Substitutions in a nanobody against a Phytophthora pentacotripeptide-repeat protein

The surface this nanobody covers is mostly helical, with exposed aliphatic side chains among many acidic ones and a serine-containing loop alongside. It belongs to a Phytophthora protein annotated as "Pentacotripeptide-repeat region of PRORP domain-containing protein", and the sequence may represent just one domain. All structures and binding effects here are computed, and would need confirming by experiment.

Target sequence: MDACLRFRMLDQAMELYDEAVNQAVVLDLPAYDALLRALLDAKRLEEATEILREVSAGEDVIPMENTFLPVLMGLVNAREYGHATELMKQGISRGVEFTSETFHPLLTLAERDSESTDSLIGFLSFIEESWEEYRTFDDFGDEDSDVDDPEDPLRSP

Starting nanobody: EVQLVESGGGLVQPGGSLRLSCAASGRTFSIVRMAWFRQAPGQEREFVAGIFVRLGVTLYADSVRGRFTNSRDNSKNTLYLQMNSLRAEDTAVYYCAALTKRGVYDFTDPIDLDYWGQGTLVTVSS

In silico complex, binder last:
Amino acid sequence: MDACLRFRMLDQAMELYDEAVNQAVVLDLPAYDALLRALLDAKRLEEATEILREVSAGEDVIPMENTFLPVLMGLVNAREYGHATELMKQGISRGVEFTSETFHPLLTLAERDSESTDSLIGFLSFIEESWEEYRTFDDFGDEDSDVDDPEDPLRSP
Amino acid sequence: EVQLVESGGGLVQPGGSLRLSCAASGRTFSIVRMAWFRQAPGQEREFVAGIFVRLGVTLYADSVRGRFTNSRDNSKNTLYLQMNSLRAEDTAVYYCAALTKRGVYDFTDPIDLDYWGQGTLVTVSS
């Protein structure tokens, strides 16, 4: 499909979305998924973020973890850590469970930044707290190294 | 209670390298973040580098980014700071610090860290 034609259709789709919101017409989750992917493919991150925020705040559709991930990846890649944090908090308040399927890709992108800014620290702190609460294999904890590794071999009572 | 002991400081020429170590002991399982700070004569302690222990993510002050590398060996409860391309302005006493409290704290401010080592002197001079 011609890229120019896609952009014209996407602008029309956004006008229809805005009208649907104004008329309280409910779109289903596949329609939101398609719109969000089209916006992200067109590099329209801010619009994708706003739509996801509106869907998350509404009562009619509950987004899933995989609905959030592409938008979150776009925000983290753009270093918009505050917006990413707020979207995740919104999802959690609606019952979305974020797992390692979300946290690993986000951390990989964030590690490329490594600058000690307040927004990045806040984002990492938020993941640190959320990861413990949502990890499905917490029984292994922080012992990725050898189980026989004596983290405290030199400590004696 | 956590104890931190730094080592590896010394005298080095500009452009040289040093590796600092911070050995942690005691209730090390409670450590959630670790950091290096430094204090030059007449100045406040300033953040150099830090690590979110469980996430494995490291952060750096702008002044050292690209020259210093922070890493941790979980098997030895030891935090390392590899310092390359050293400059005279890197001369300072370097401190290892740890945070054991949970919550959202900005661990780049010294007031937020619970435990401190005694420091190791790094001197960069020609």

Numbering runs sequentially along each chain, with no antibody scheme. In the starting model, the binder's CDR2 lies across target Leu124, framework Tyr60 makes backbone hydrogen bonds with target Ser114 and Ser116, and arginines from all three CDRs pair with target glutamates. Every substitution is in the binder and is judged against the working design, meaning the best so far.

1. Val104Lys replaces a CDR3 valine that rests against target Ser125. Should the binder carry it, predicted affinity holds about steady, so the starting sequence remains the working design. The pose shifts and the lysine finds no lasting partner, which suggests that the valine's contact is worth little.

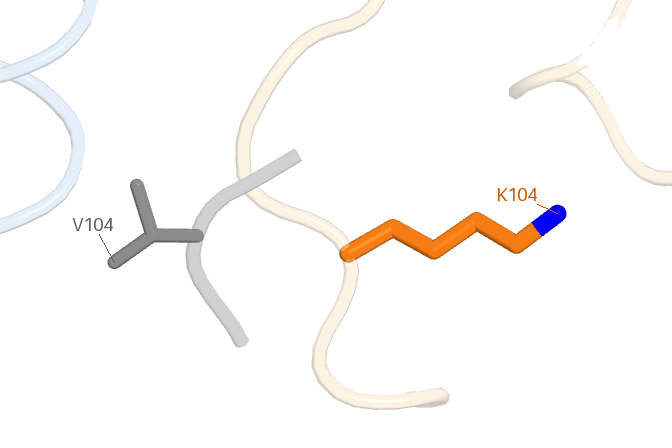
Val104Lys with the old binder laid onto the new pose, the old side chain gray and the new orange; target residues, blue in the close-ups, are too distant to be drawn here. Dashes in these pictures mark polar contacts in a single prediction; some don't hold up in repeat predictions, and the text doesn't count them.

2. Thr58Ala trims a CDR2 threonine that only grazes target Ser114. The short version is no real change in predicted binding, and the variant is set aside. Alanine grazes the same serine in a shifted pose, so the threonine's hydroxyl appears dispensable.

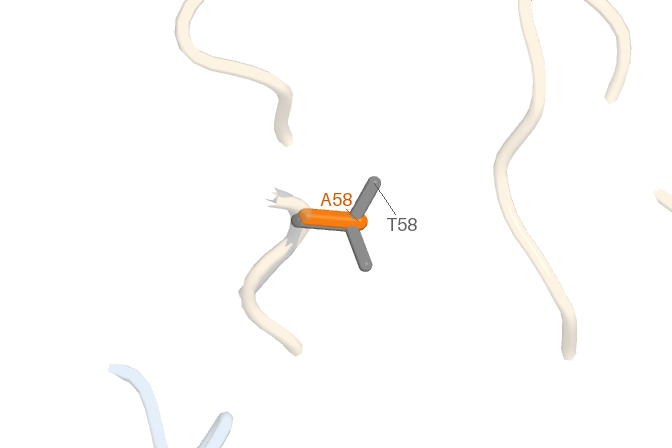
Thr58Ala, with the old binder laid onto the new pose and no target residue near enough to draw.

3. Leu55Trp, Thr58Asn and Tyr105Met come together. Leu55 sits against target Leu107, Leu124 and Glu128, while Thr58 brushes target Ser114 and Tyr105 brushes target Ile121 and Ser125. The computed effect on affinity is severely detrimental, and none is kept. No reliable pose emerges. Tryptophan may be too bulky for the leucine's place, but the three effects cannot be separated.

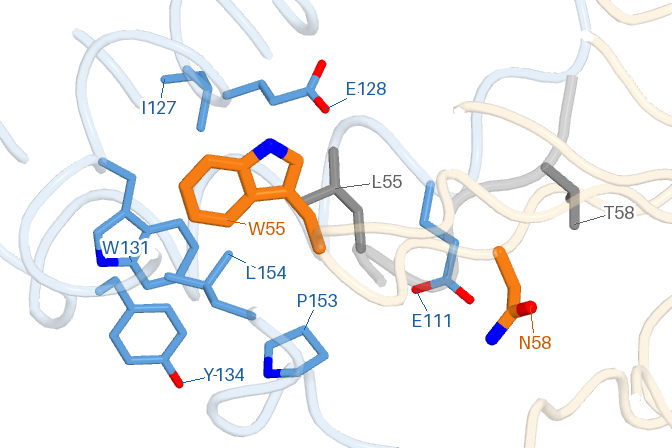
Leu55Trp and Thr58Asn, with target residues including Glu111, Ile127, Glu128, Trp131 and Tyr134.

4. Val104Ser puts a small polar residue where valine meets target Ser125. Incorporating it is not expected to alter affinity much, and valine stays. In a shifted pose, the serine skims target Ser125 and Glu129, and binder Arg54 gains contact with target Phe137. Position 104 seems tolerant of quite different chemistries.

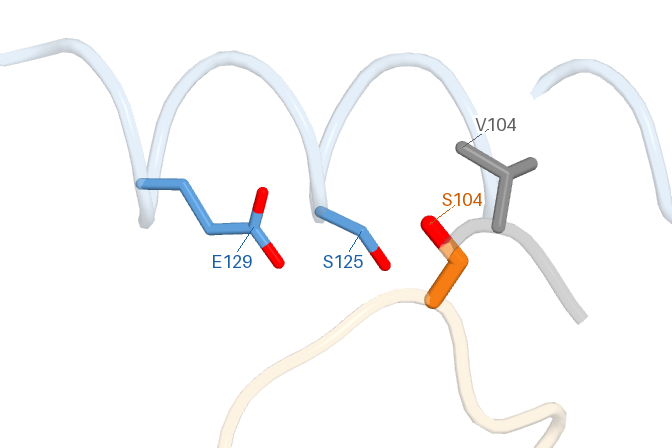
Val104Ser beside target Ser125 and Glu129.

5. Val57Asp changes a CDR2 valine lying against target Glu111 and Leu124. Its modelled effect on binding is unfavorable, and it is dropped. The nanobody adopts a different pose in which the aspartate has no stable contact. A carboxylate probably suits neither neighbor, repelling the glutamate and offering the leucine little nonpolar surface.

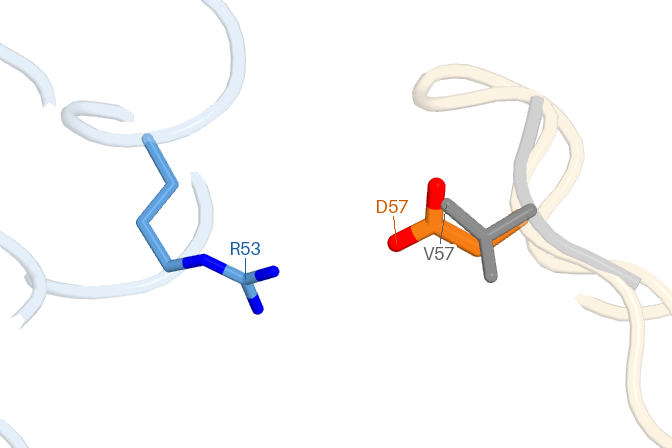
Val57Asp with target Arg53, the old binder laid onto the new pose.

6. Phe52Val shrinks a CDR2 side chain that presses on target Leu124 and Glu128. Should the binder carry it, predicted affinity falls steeply, so phenylalanine stays. There is no dependable pose to inspect, but valine presumably cannot fill the space that the ring occupies against the helix.

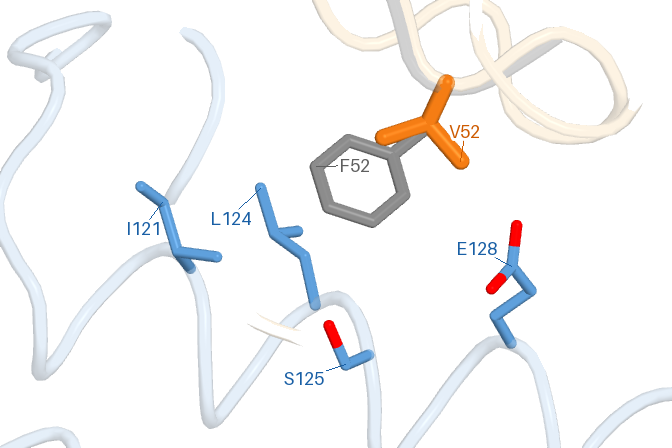
Phe52Val laid onto the earlier design's pose, with target Ile121, Leu124, Ser125 and Glu128.

7. Gly26Leu, Arg33Gly and Tyr105Phe are combined. Gly26 has no regular partner and Tyr105 only glancing ones, while Arg33 in CDR1 hydrogen-bonds to target Ser125 and forms a salt bridge with target Glu128. In short, binding is predicted to be much worse, and the working design stands. The complex cannot be modelled with confidence. Losing the arginine's polar contacts is the likeliest cause, though that substitution is not tested alone.

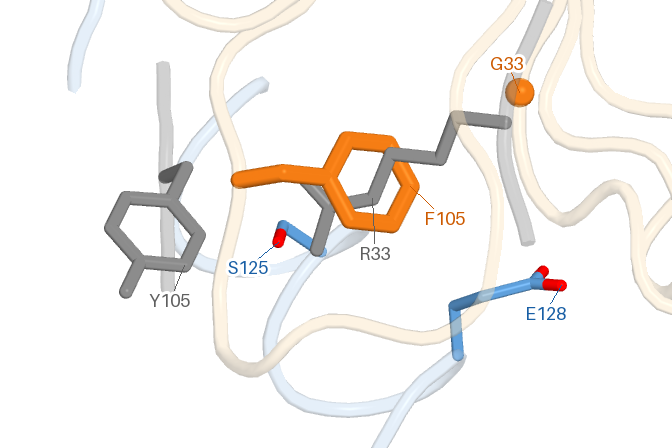
Tyr105Phe and Arg33Gly, with target Ser125 and Glu128.

8. Gly26Ser, Thr58Asn and Arg102Ser alter one position in each CDR. Gly26 makes no steady contact, Thr58 lightly touches target Ser114, and Arg102 forms a salt bridge with target Glu132. No appreciable effect on affinity is expected, and the set is not adopted. Ser102 has no partner, Asn58 still grazes target Ser114, and binder Arg65 now leans on that serine too. The lost salt bridge seems to matter little, unless the other changes compensate.

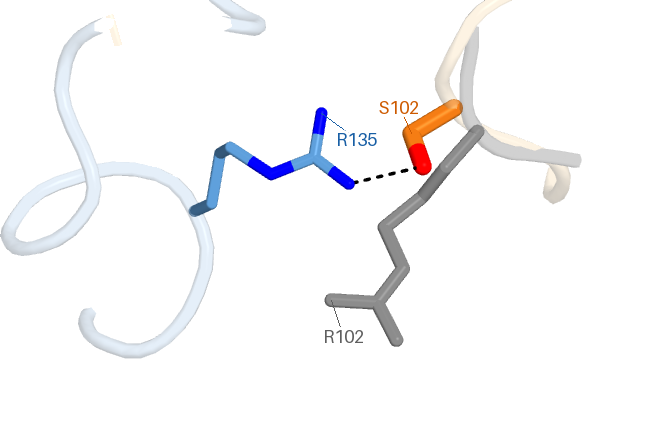
Arg102Ser with target Arg135, the old binder laid onto the new pose.

9. Leu59Ser replaces a CDR2 leucine nestled among target Ser114, Ser116, Leu120, Ile121 and Leu124. Incorporating it is predicted to reduce affinity greatly, so leucine is retained. No trustworthy pose results. The leucine probably plugs the junction of loop and helix, where a small polar serine would leave hydrophobic surface uncovered.

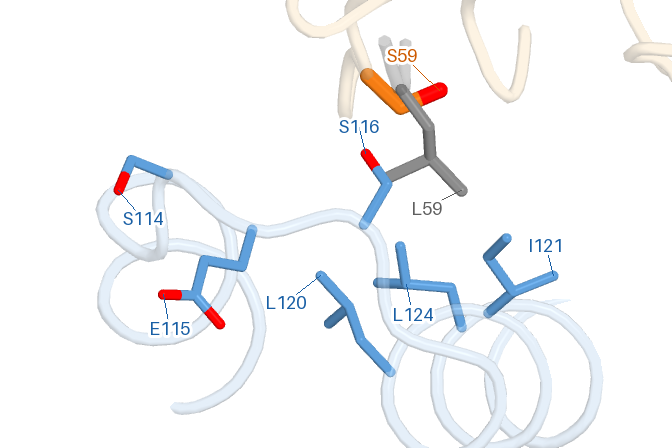
Leu59Ser among target Ser114, Glu115, Ser116, Leu120, Ile121 and Leu124.

10. Arg33Asp, Phe52Met and Val57Ile are made at once. Arg33 engages target Ser125 and Glu128, Phe52 contacts target Leu124 and Glu128, and Val57 contacts target Glu111 and Leu124. The computed effect on binding is strongly unfavorable, and all three are discarded. The binder has no well-defined placement. An aspartate facing target Glu128 would plausibly turn attraction into repulsion, but losing the aromatic ring or enlarging the valine could also contribute.

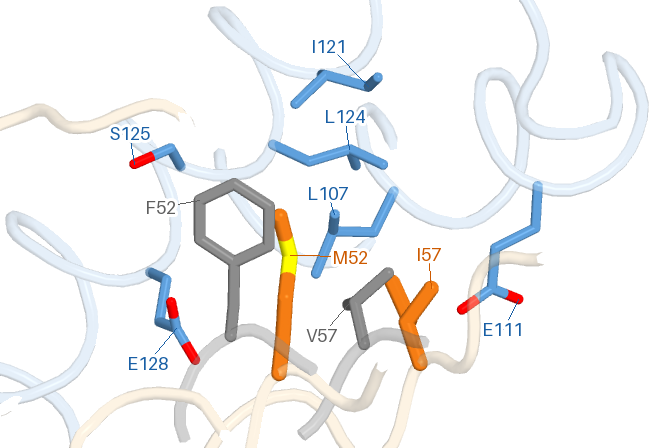
Phe52Met and Val57Ile, with target Leu107, Glu111, Ile121, Leu124, Ser125 and Glu128.

11. Asp106Lys reverses the charge of a CDR3 aspartate close to target Asp118. Should the binder carry it, modelled affinity stays about level, and the working design is unchanged. The lysine does form a salt bridge with target Asp118, and the shifted pose brings binder Val57 against target Leu107. These contacts do not explain the flat result; perhaps the ion pair barely repays the cost of shedding water.

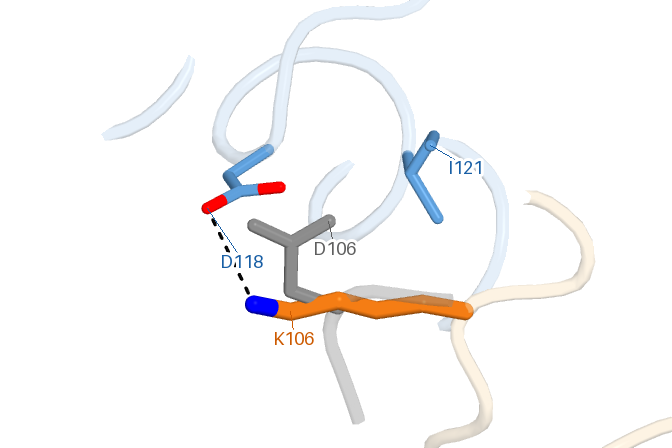
Asp106Lys with target Asp118 and Ile121.

12. Arg54Phe, Thr58Pro and Val104Ile come as a set. Arg54 in CDR2 forms a salt bridge with target Glu132, Thr58 grazes target Ser114, and Val104 rests on target Ser125. The short version is better predicted binding, and this becomes the working design. In a shifted pose, Phe54 lies against target Trp131 and Tyr134, Pro58 meets target Glu111 and makes a backbone hydrogen bond to target Ser114, and Ile104 keeps the valine's contact. Binder Arg102 now reaches target Tyr134 and Asp138, Val57 trades target Glu111 for Leu107, and Phe52 loses touch with target Glu128. Aromatic packing and a proline-stiffened backbone are both plausible reasons, but no single substitution can take the credit.

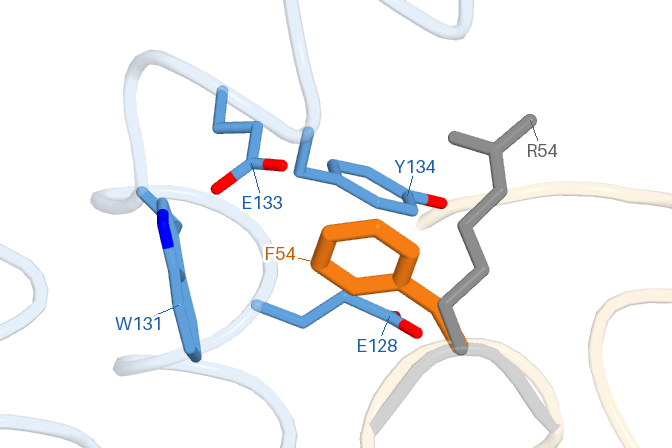
Arg54Phe with target Glu128, Trp131, Glu133 and Tyr134, the old binder laid onto the new pose.

13. Arg33Asn, Gly56Lys and Gly103Thr are made on this new background. Arg33 pairs with target Glu128, while the glycines lightly touch target Glu111 and Glu129, respectively. The expected effect on affinity is heavily detrimental, and none carries forward. No convincing pose is found. Every variant that removes Arg33 has fared badly, which points to its salt bridge, although the glycines may also be needed for their small size or backbone freedom.

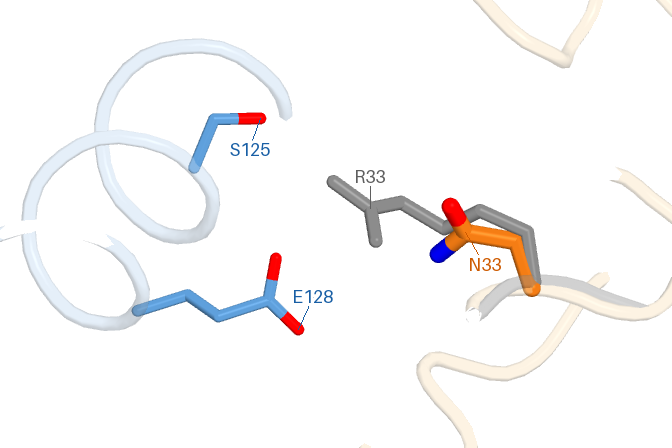
Arg33Asn laid onto the earlier design's pose, with target Ser125 and Glu128.

14. Arg102Lys exchanges one positive side chain for another. The arginine lies against target Tyr134 and Asp138, hydrogen-bonding to the first and forming a salt bridge with the second. Incorporating lysine is predicted to boost affinity, and it joins the working design. The pose shifts, and Lys102 stays against target Tyr134 and hydrogen-bonds to its backbone, without the salt bridge. The contacts alone do not account for the gain, though the smaller charged group may fit better beside that backbone.

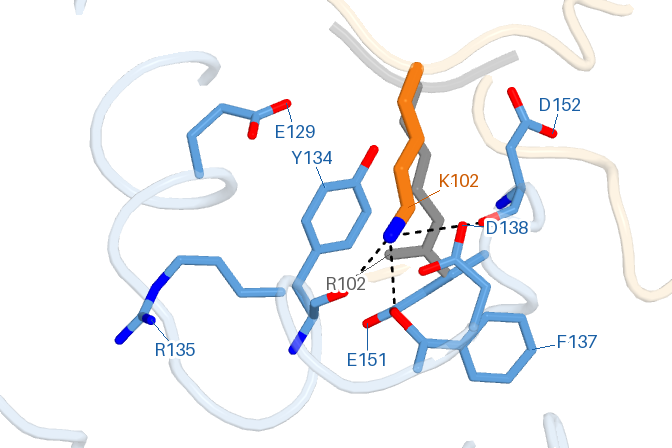
Arg102Lys with target residues including Glu129, Tyr134, Arg135, Phe137 and Asp138.

15. Lys102Val puts a short, branched residue where lysine lies on target Tyr134 and bonds to its backbone. The predicted effect on binding is unfavorable, so lysine stays. Valine makes no lasting contact, and the pose shifts: among other rearrangements, binder Phe52 moves from target Ser125 to Glu128, and Phe54 from target Glu133 to Arg135. Valine probably lacks both the reach and the side-chain donor to engage the tyrosine. Since serine was tolerated in variant 8, this position may matter only in the context that variant 12 creates.

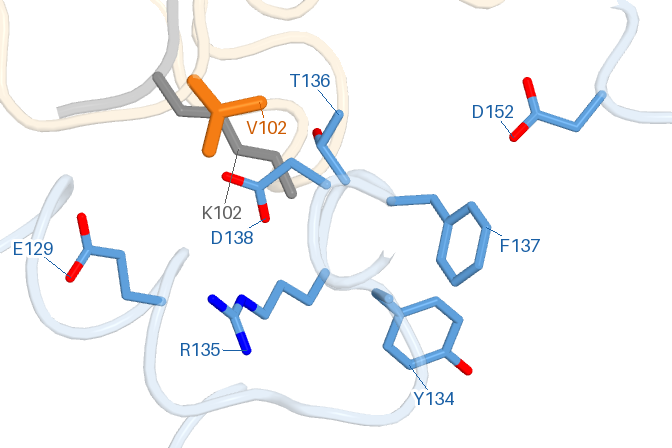
Lys102Val with target residues including Glu129, Tyr134, Arg135, Phe137 and Asp138.

The best design overall is variant 14, which carries Arg54Phe, Thr58Pro, Arg102Lys and Val104Ile. Its interface is modelled with confidence, and it is predicted to bind better than the starting nanobody.

Final sequence: EVQLVESGGGLVQPGGSLRLSCAASGRTFSIVRMAWFRQAPGQEREFVAGIFVFLGVPLYADSVRGRFTNSRDNSKNTLYLQMNSLRAEDTAVYYCAALTKKGIYDFTDPIDLDYWGQGTLVTVSS

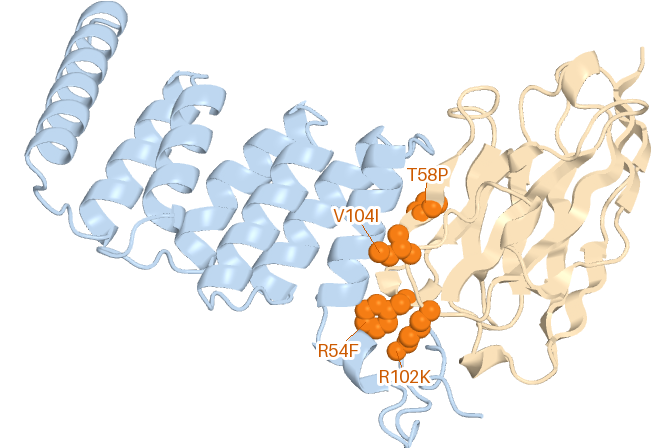
The whole final complex, with the target pale blue, the binder pale orange and the side chains that differ from the start as orange spheres.

The predictions favor a hydrophobic CDR2 over target Leu107, Leu120, Ile121 and Leu124. Single substitutions support a large aromatic at binder position 52, a leucine-sized aliphatic at 59 and a nonpolar residue at 57, while the case for Leu55 is indirect. Around this core, the best model keeps binder Arg33 paired with target Glu128, and binder Tyr60, which is never varied, bonded to the target's serine loop.

The predictions also favor Phe54, Pro58 and Ile104 as a group, with the new ring against target Trp131 and Tyr134, and then a lysine at 102 reaching that tyrosine. They argue against shrinking the core side chains, placing an acid at 57 and, less directly, replacing Arg33. Although the target is acidic, adding lysine at 104 or 106 brings no predicted gain, even where a salt bridge forms.